The target is a DUF5615 domain-containing protein from Actinomycetes.

Target sequence: MRFLVDSMLPPRVAELLEAGGHDATTPARLGAHNLPDDVIVQLAAAEGRVIVTENASDFSAVSACPVLFVLKSWWAAESLSAGLAAALDRWAKVNSDPGAWPHWMPSKLR

Starting binder: GSNPPKTKRDRLELIQKMYKELVEEFKEENEELSEEEKKFFKIVAKALKEEIKKLEKELEEEENQ

Folding the sequences together gives this model.
Amino acid sequence: MRFLVDSMLPPRVAELLEAGGHDATTPARLGAHNLPDDVIVQLAAAEGRVIVTENASDFSAVSACPVLFVLKSWWAAESLSAGLAAALDRWAKVNSDPGAWPHWMPSKLR
Amino acid sequence: GSNPPKTKRDRLELIQKMYKELVEEFKEENEELSEEEKKFFKIVAKALKEEIKKLEKELEEEENQ
């Protein structure tokens, strides 16, 4: 699956997703980490990416691409990168073509 | 895997199902939910309800043509 891992999540998540056969990137890799959220959304939509973010307040109205909401606190700090990457891999397997609306990570996939 | 919804009505039904699942997940853990999780639920639930309202309005307008 193609992902855009938000800047507030560990960039190691994108590295682990790539190791698992996904196409994951970050705003920093796109040269966009300081750009407004609407530009980040346009880039994700243009590349067919799911945005993964903790920021439901700023991304809840996005309609141009799928947005997957998570909380970092669902994992211990030392296992966040591996735990979130594994949950995203499981989510991608059950949501192979997600719609361009808000999503959340179900507890059963965490 | 799930198939993507092909019509606006299929999309509406899928999002309504997602909303029910969200409410069930957070209802069962209400006494054990953190303040962060309560806030998260409120924001995500509102976002899904707004998407449901949008689709219901669009379907209504199409039926009234």
């Amino acid at each position: 699956m193609r992902f855009l891992v938000d800047s507030m999540l560990p960039p190691r998540v994108a590295e682990l997703l790539e190791a698992g056969g996904h196409d994951a990137t970050t705003p920093a890799r796109l040269g966009a980490h300081n750009l407004p959220d609407d530009v980040i959304v346009q880039l994700a939509a243009a590349e067919g990416r799911v945005i993964v973010t903790e920021n439901a307040s700023d991304f809840s109205a996005v309609s141009a691409c799928p947005v997957l909401f998570v909380l970092k606190s669902w994992w211990a700090a030392e296992s966040l990168s591996a735990g979130l990457a594994a949950a995203l891999d499981r989510w991608a397997k059950v949501n192979s073509d997600p719609g361009a609306w808000p999503h959340w990570m179900p507890s059963k996939l965490r | 895997g799930s198939n993507p919804p092909k019509t606006k009505r299929d999309r509406l039904e899928l999002i309504q199902k997602m909303y029910k699942e969200l409410v069930e997940e957070f209802k069962e853990e209400n006494e054990e939910l953190s303040e962060e999780e309560k806030k998260f639920f409120k924001i995500v639930a509102k976002a899904l309800k707004e998407e449901i309202k949008k689709l219901e309005k669009e379907l209504e307008e199409e039926e009234n043509q």

All structures and binding outcomes here are computed predictions, and none comes from an experiment.

The first mutant pairs E25T in the binder's helix 1 with A47Y in helix 2, and is predicted to bind far worse than the starting design, our baseline. E25 has a salt bridge to target R110 and a hydrogen bond to the backbone of target S107, while A47 sits against target S60 and P102. Threonine removes the charge and tyrosine may be too bulky, but the mutant cannot be placed reliably, and either could be responsible.

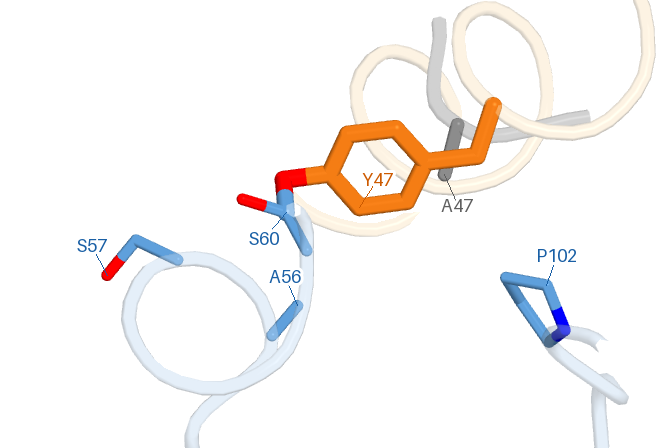
A47Y beside target A56, S57, S60 and P102, with the old side chain in gray, the new one in orange and target residues in blue. The close-ups each come from a single predicted structure, whose polar contacts are dashed; some don't hold up in repeat predictions, and the text doesn't count them.

Combining F40I and A47P, both in helix 2, sharply decreases predicted affinity. F40 spreads across target F69, V70, L71, W74 and W104, whereas isoleucine reaches only F69 and L71. P47 stays against target P102 but leaves S60. Proline also lacks the amide hydrogen that a helix uses for backbone hydrogen bonding, so distortion could matter as much as lost packing.

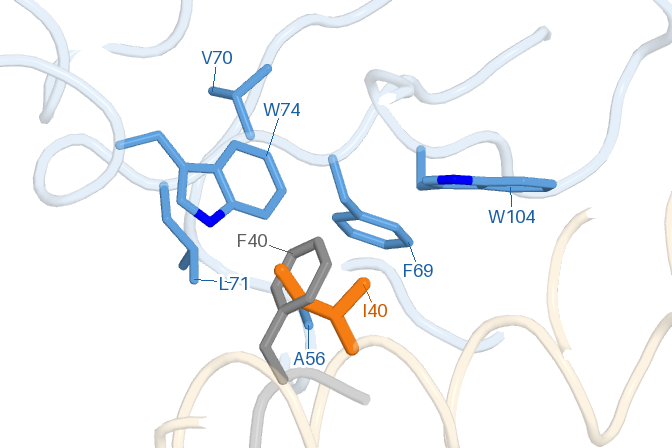
F40I among target F69, V70, L71, W74 and W104.

E25I, alone in helix 1, is predicted to be strongly deleterious. Isoleucine can make neither the glutamate's salt bridge to target R110 nor its hydrogen bond to the S107 backbone. There is no dependable pose to inspect, but the result suggests that these polar links help anchor the binder.

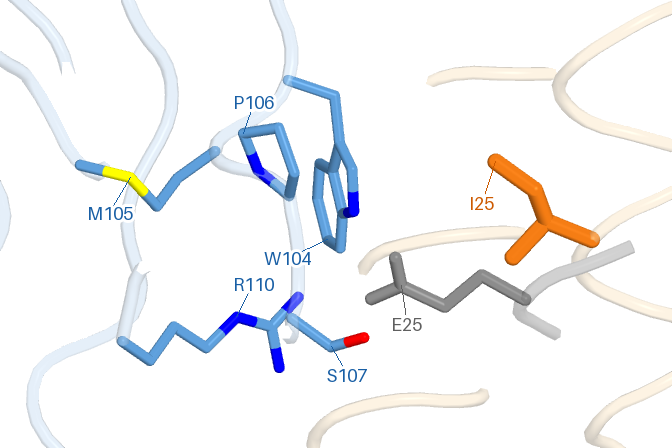
E25I near target W104, P106, S107 and R110.

In helix 2, E36K is predicted to be neutral. The glutamate lies close to the like charge of target E54, and lysine turns that encounter into a salt bridge. It also gives up a hydrogen bond to target S73 and packing against L71, so gain and loss may cancel. The starting design remains the baseline.

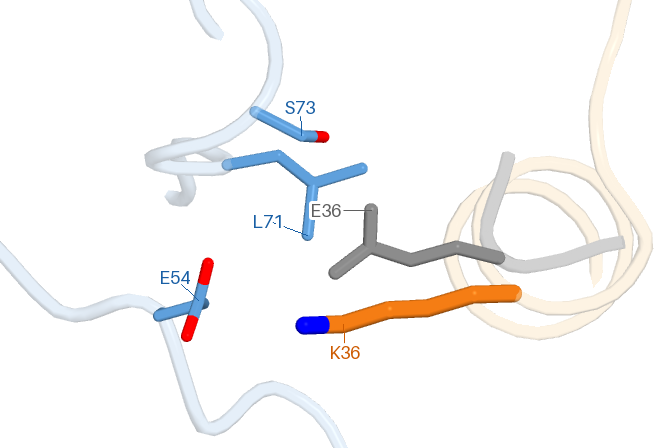
E36K with target E54, L71 and S73.

R11L in helix 1 increases predicted affinity and becomes the new baseline. Both side chains lie against target W101, so the contacts alone do not explain the gain. Possibly a shorter, uncharged residue is easier to settle against this indole ring than a flexible, strongly hydrated arginine.

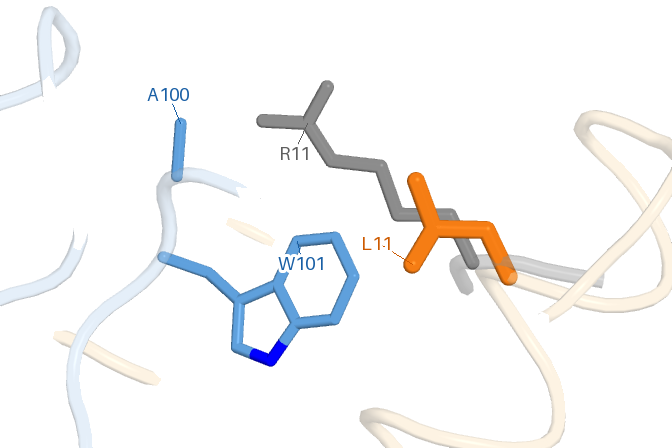
R11L beside target A100 and W101.

The next mutant carries E21I and L22Y in helix 1 and E51D in helix 2, and by the model it is much less likely to bind. E21 and L22 both rest on target W104, and E51 on target W101. Tyrosine could crowd W104 and aspartate could fall short of W101, but with no trustworthy arrangement of the complex, the cause stays open.

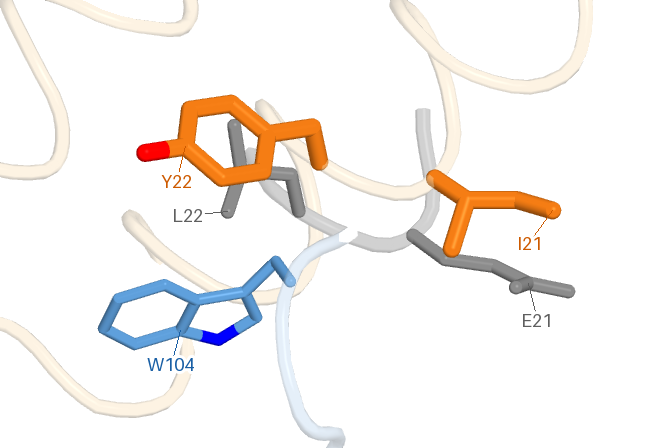
L22Y and E21I around target W104.

Together, L11Q and E25D in helix 1 are predicted to stabilize the complex, and both are carried forward. Glutamine keeps the contact with target W101. Aspartate retains the hydrogen bonds that E25 makes in the baseline to target W104 and the S107 backbone, and adds another to S107, but loses the salt bridge to R110. Nearby, binder E21 leaves target W104 and pairs with target K108. The shorter acid may fit this polar edge better, although neither mutation is tested alone.

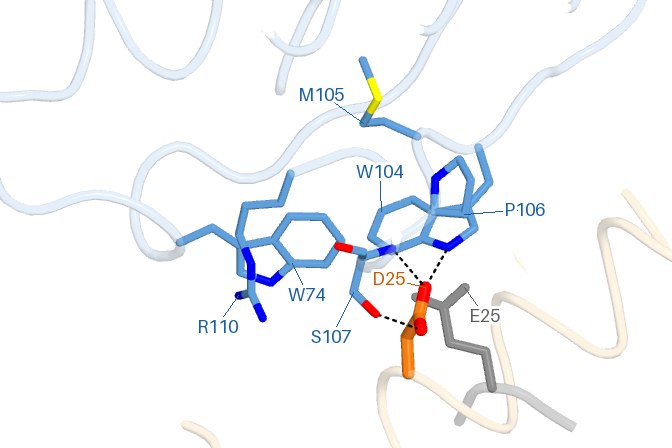
E25D among target W74, W104, P106, S107 and R110.

L33F, in the loop between the binder's helices, leaves predicted affinity about the same and is not kept. Leucine has no consistent partner, and phenylalanine only grazes target W74, probably burying too little surface to matter.

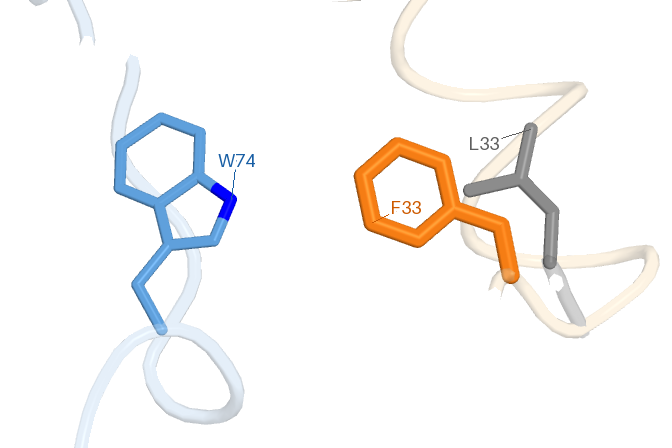
L33F near target W74.

A mutant with M18I in helix 1 and F40I and E50R in helix 2 is predicted to bind better, and all three join the baseline. I18 keeps methionine's packing against target H103 and W104. I40 holds on to target E54 and L71 but drops the ring's contacts with A56, F69 and W104. R50 just brushes target S60, whereas E50 has no lasting contact.

Elsewhere, binder K6 and D25 gain salt bridges to target D97 and R110 respectively, and binder E29 gains a hydrogen bond to target W74. These may outweigh the lost contacts, though no single mutation can take the credit. Since F40I is tolerated here, proline looks the likelier culprit in the earlier pairing with A47P.

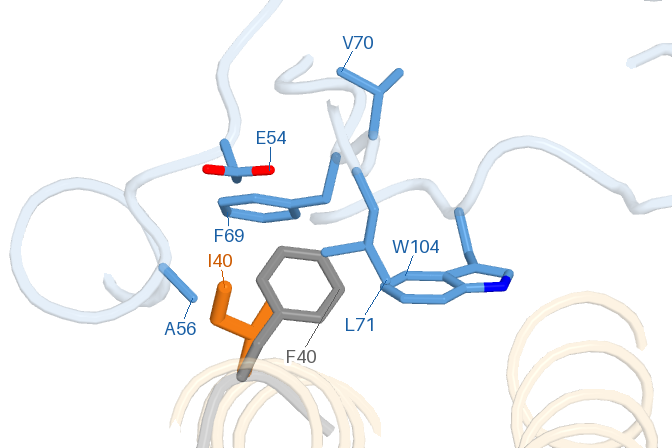
F40I with target E54, A56, F69, L71 and W104.

Reversing a helix 1 charge with E29K is predicted to be neutral, so the baseline stands. Lysine replaces the hydrogen bond to target W74 with packing, and puts a positive charge beside target R110, formerly a salt bridge partner. Binder D25 loses its bridge to R110 too. A new salt bridge between binder E21 and target K108, and a hydrogen bond from D25 to the target's S107 backbone, may compensate.

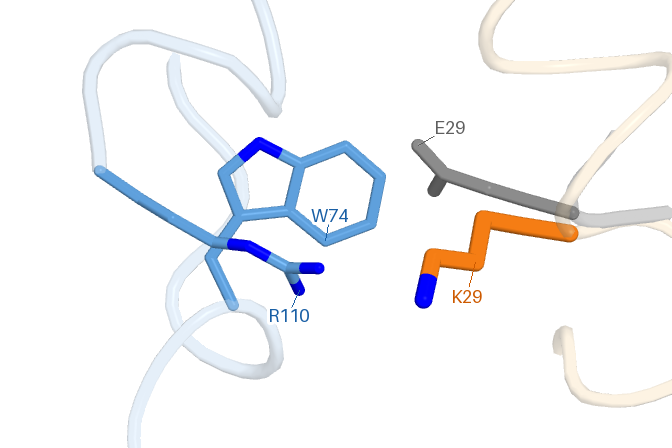
E29K beside target W74 and R110.

With L22I in helix 1, predicted affinity decreases steeply. Like leucine, isoleucine touches target W104, but binder I18 comes away from target H103 and W104, and binder D25 loses its hydrogen bond to W104. Moving the side chain's branch point next to the backbone seems to change how the helix sits on this tryptophan, at its neighbours' expense.

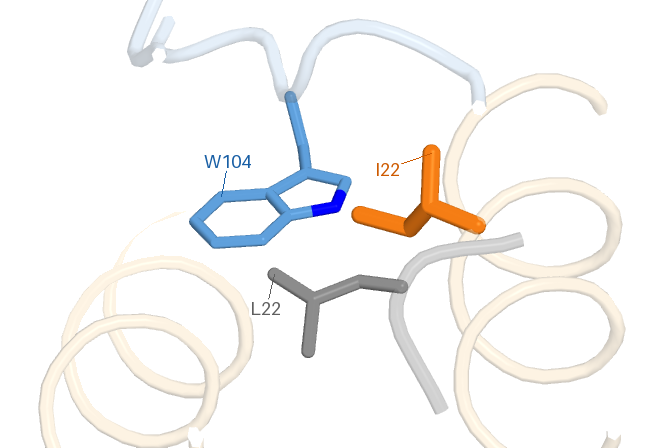
L22I against target W104.

Back in the binder's loop, L33M makes no appreciable difference to predicted binding and is set aside. Leucine only skims target L71, and methionine finds no steady partner. As with phenylalanine, the position appears too peripheral to contribute much.

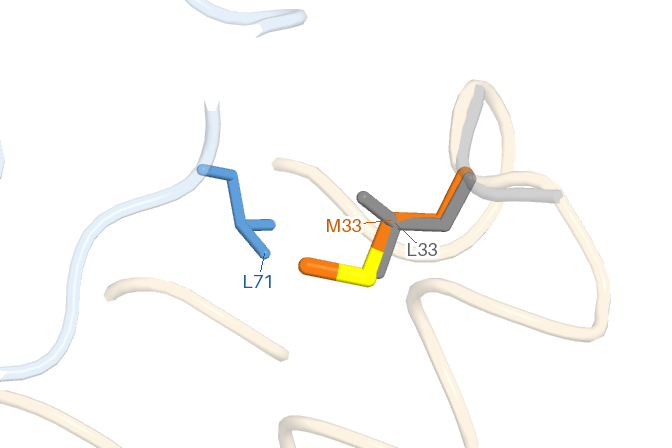
L33M near target L71.

D25Y in helix 1 is predicted to destabilize the complex severely. Tyrosine packs against target W74 and W104 and hydrogen bonds to W74, but forfeits aspartate's hydrogen bonds to W104 and S107 and its salt bridge to R110. Binder E29 also loses its links to W74 and R110. Aromatic packing is apparently a poor substitute for a carboxylate here, in keeping with the result for E25I.

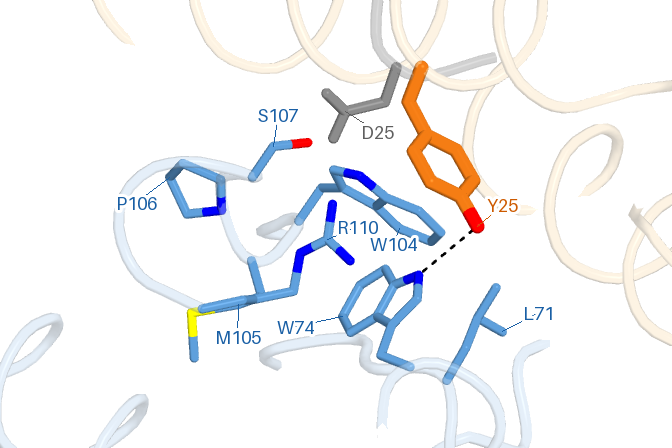
D25Y among target W74, W104, S107 and R110.

F41Y in helix 2 is predicted to be neutral and is not adopted. Either ring lies against target L71 and W104, and the added hydroxyl finds no hydrogen bond partner on the target. Binder I40 picks up a contact with W104, to no evident effect. The ring that both residues share probably does the work here.

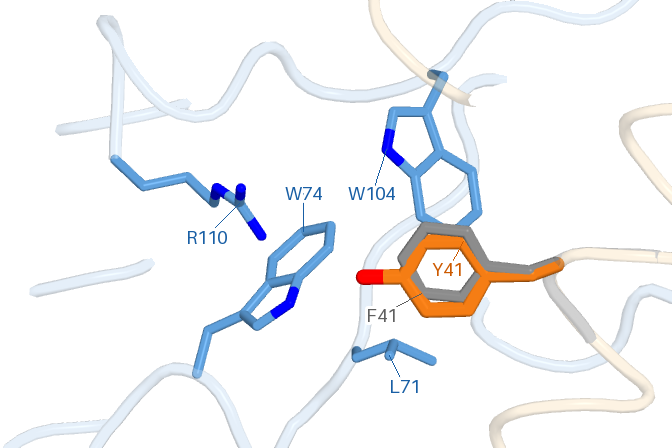
F41Y with target L71, W74, W104 and R110.

The helix 2 mutant with E37V, F41W and V44M is predicted to bind far worse. V37 stays on target L71 but cannot keep glutamate's hydrogen bond to S73. W41 retains target W104 while losing L71, and M44 adds target A56 to the F69 and W104 contacts that V44 makes. Two enlarged side chains a turn apart may overfill the space around W104, though their effect cannot be separated from the lost hydrogen bond.

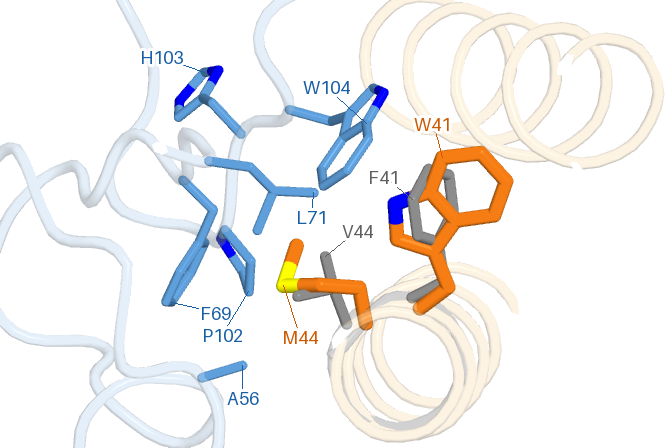
V44M and F41W among target A56, F69, L71 and W104.

L14M, L22N and D25A, all in helix 1, make the binder much less likely to bind, by the model. In the baseline, L14 covers target W101, L22 rests on target W104, and D25 links target W104, S107 and R110. The mutant's placement is too uncertain to read contacts from. A polar asparagine against the tryptophan and the loss of the carboxylate are both plausible causes, given how sensitive positions 22 and 25 are to single mutations.

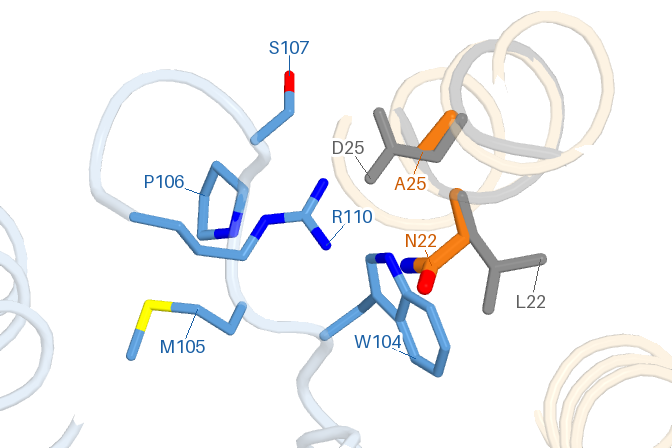
D25A and L22N, with the mutant laid onto the baseline's pose, near target W104, S107 and R110.

I18R in helix 1 decreases predicted affinity. Arginine gives up isoleucine's packing against target H103 and W104 and instead hydrogen bonds to the backbone of target V94. The binder shifts, so that its Q11 and L14 leave target W101 and its K6 loses the salt bridge to target D97. The long, charged side chain seems to reach a polar partner only by unseating this stretch of helix.

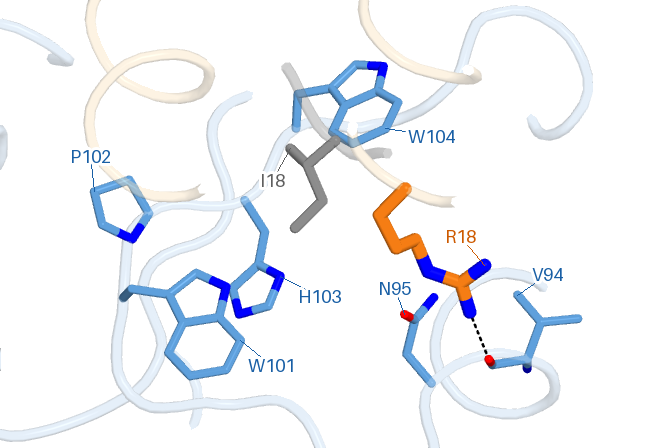
I18R near target V94, W101, H103 and W104.

Combining I15L and E29R in helix 1 with I43F in helix 2 is predicted to be deleterious. L15 keeps the contact with target W101, although binder L14 loses its own. R29 trades a hydrogen bond to target W74 and a salt bridge to R110 for a like-charge encounter with R110, and F43 extends its packing from target A56 to S57. Because lysine at 29 is tolerated, charge reversal alone is an unconvincing explanation, and disturbed packing may contribute.

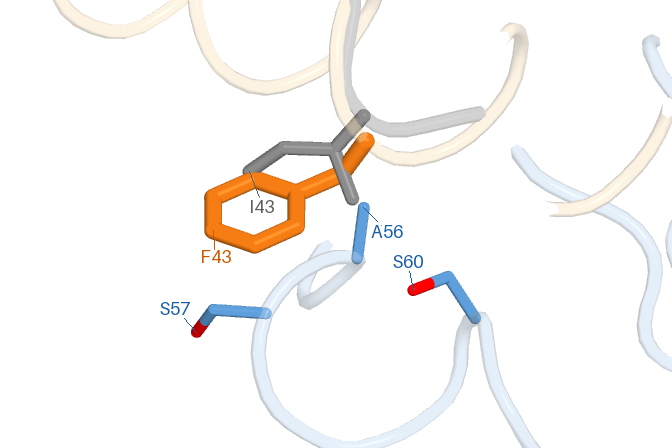
I43F beside target A56, S57 and S60.

E37Y in helix 2 is predicted to bind worse. Tyrosine preserves the contact with target L71 but not the hydrogen bond to S73, and binder I40 draws away from target E54. Both losses also appear in the mutant containing E37V, which suggests that the glutamate helps position this end of the helix.

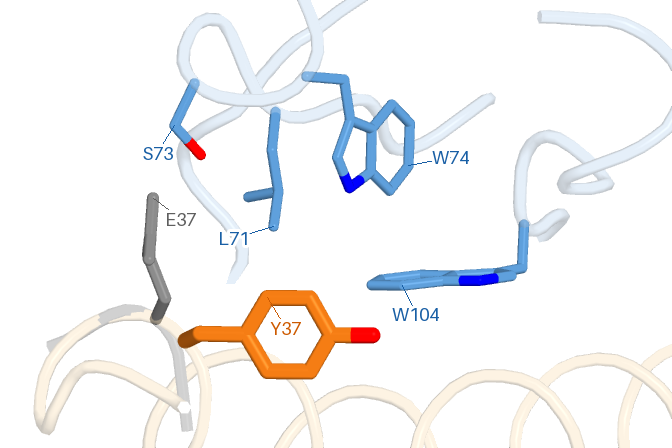
E37Y among target L71, S73, W74 and W104.

The best design is therefore the standing baseline, which differs from the start by R11Q, M18I, E25D, F40I and E50R. It is predicted to bind far better than the starting binder, and its interface is modelled with confidence.

Final binder: GSNPPKTKRDQLELIQKIYKELVEDFKEENEELSEEEKKIFKIVAKALKREIKKLEKELEEEENQ

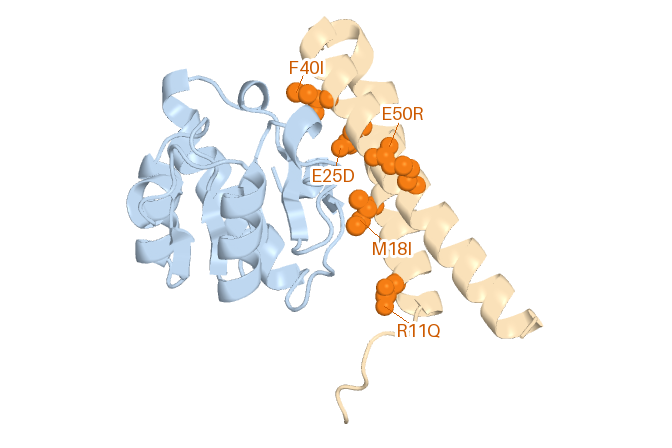
The whole final complex, with the target in pale blue, the binder in pale orange and the side chains that differ from the start as orange spheres.

The predictions favor a binder that lays aliphatic side chains along the target's W101 and W104. In helix 1, L14 and I15 cover W101, joined by an uncharged leucine or glutamine at 11. Position 18 suits isoleucine or methionine against target H103 and W104, and position 22 prefers leucine even to its isomer. The clearest polar requirement is a carboxylate at 25, aspartate in the best design, facing target W104, S107 and R110.

In helix 2, the predictions favor glutamate at 37 for target S73, phenylalanine or tyrosine at 41 against target L71 and W104, and modest hydrophobic residues at 40, 43, 44, 47 and 48 across target A56, S60, F69, L71 and P102. Binder positions 29 and 36 tolerate lysine, and the loop substitutions at 33 change little. They argue against a hydrophobic or aromatic residue at 25, isoleucine at 22, arginine at 18 and tyrosine at 37. Less certainly, since the evidence comes from combined mutations, they also disfavor proline at 47 and extra bulk in the middle of helix 2.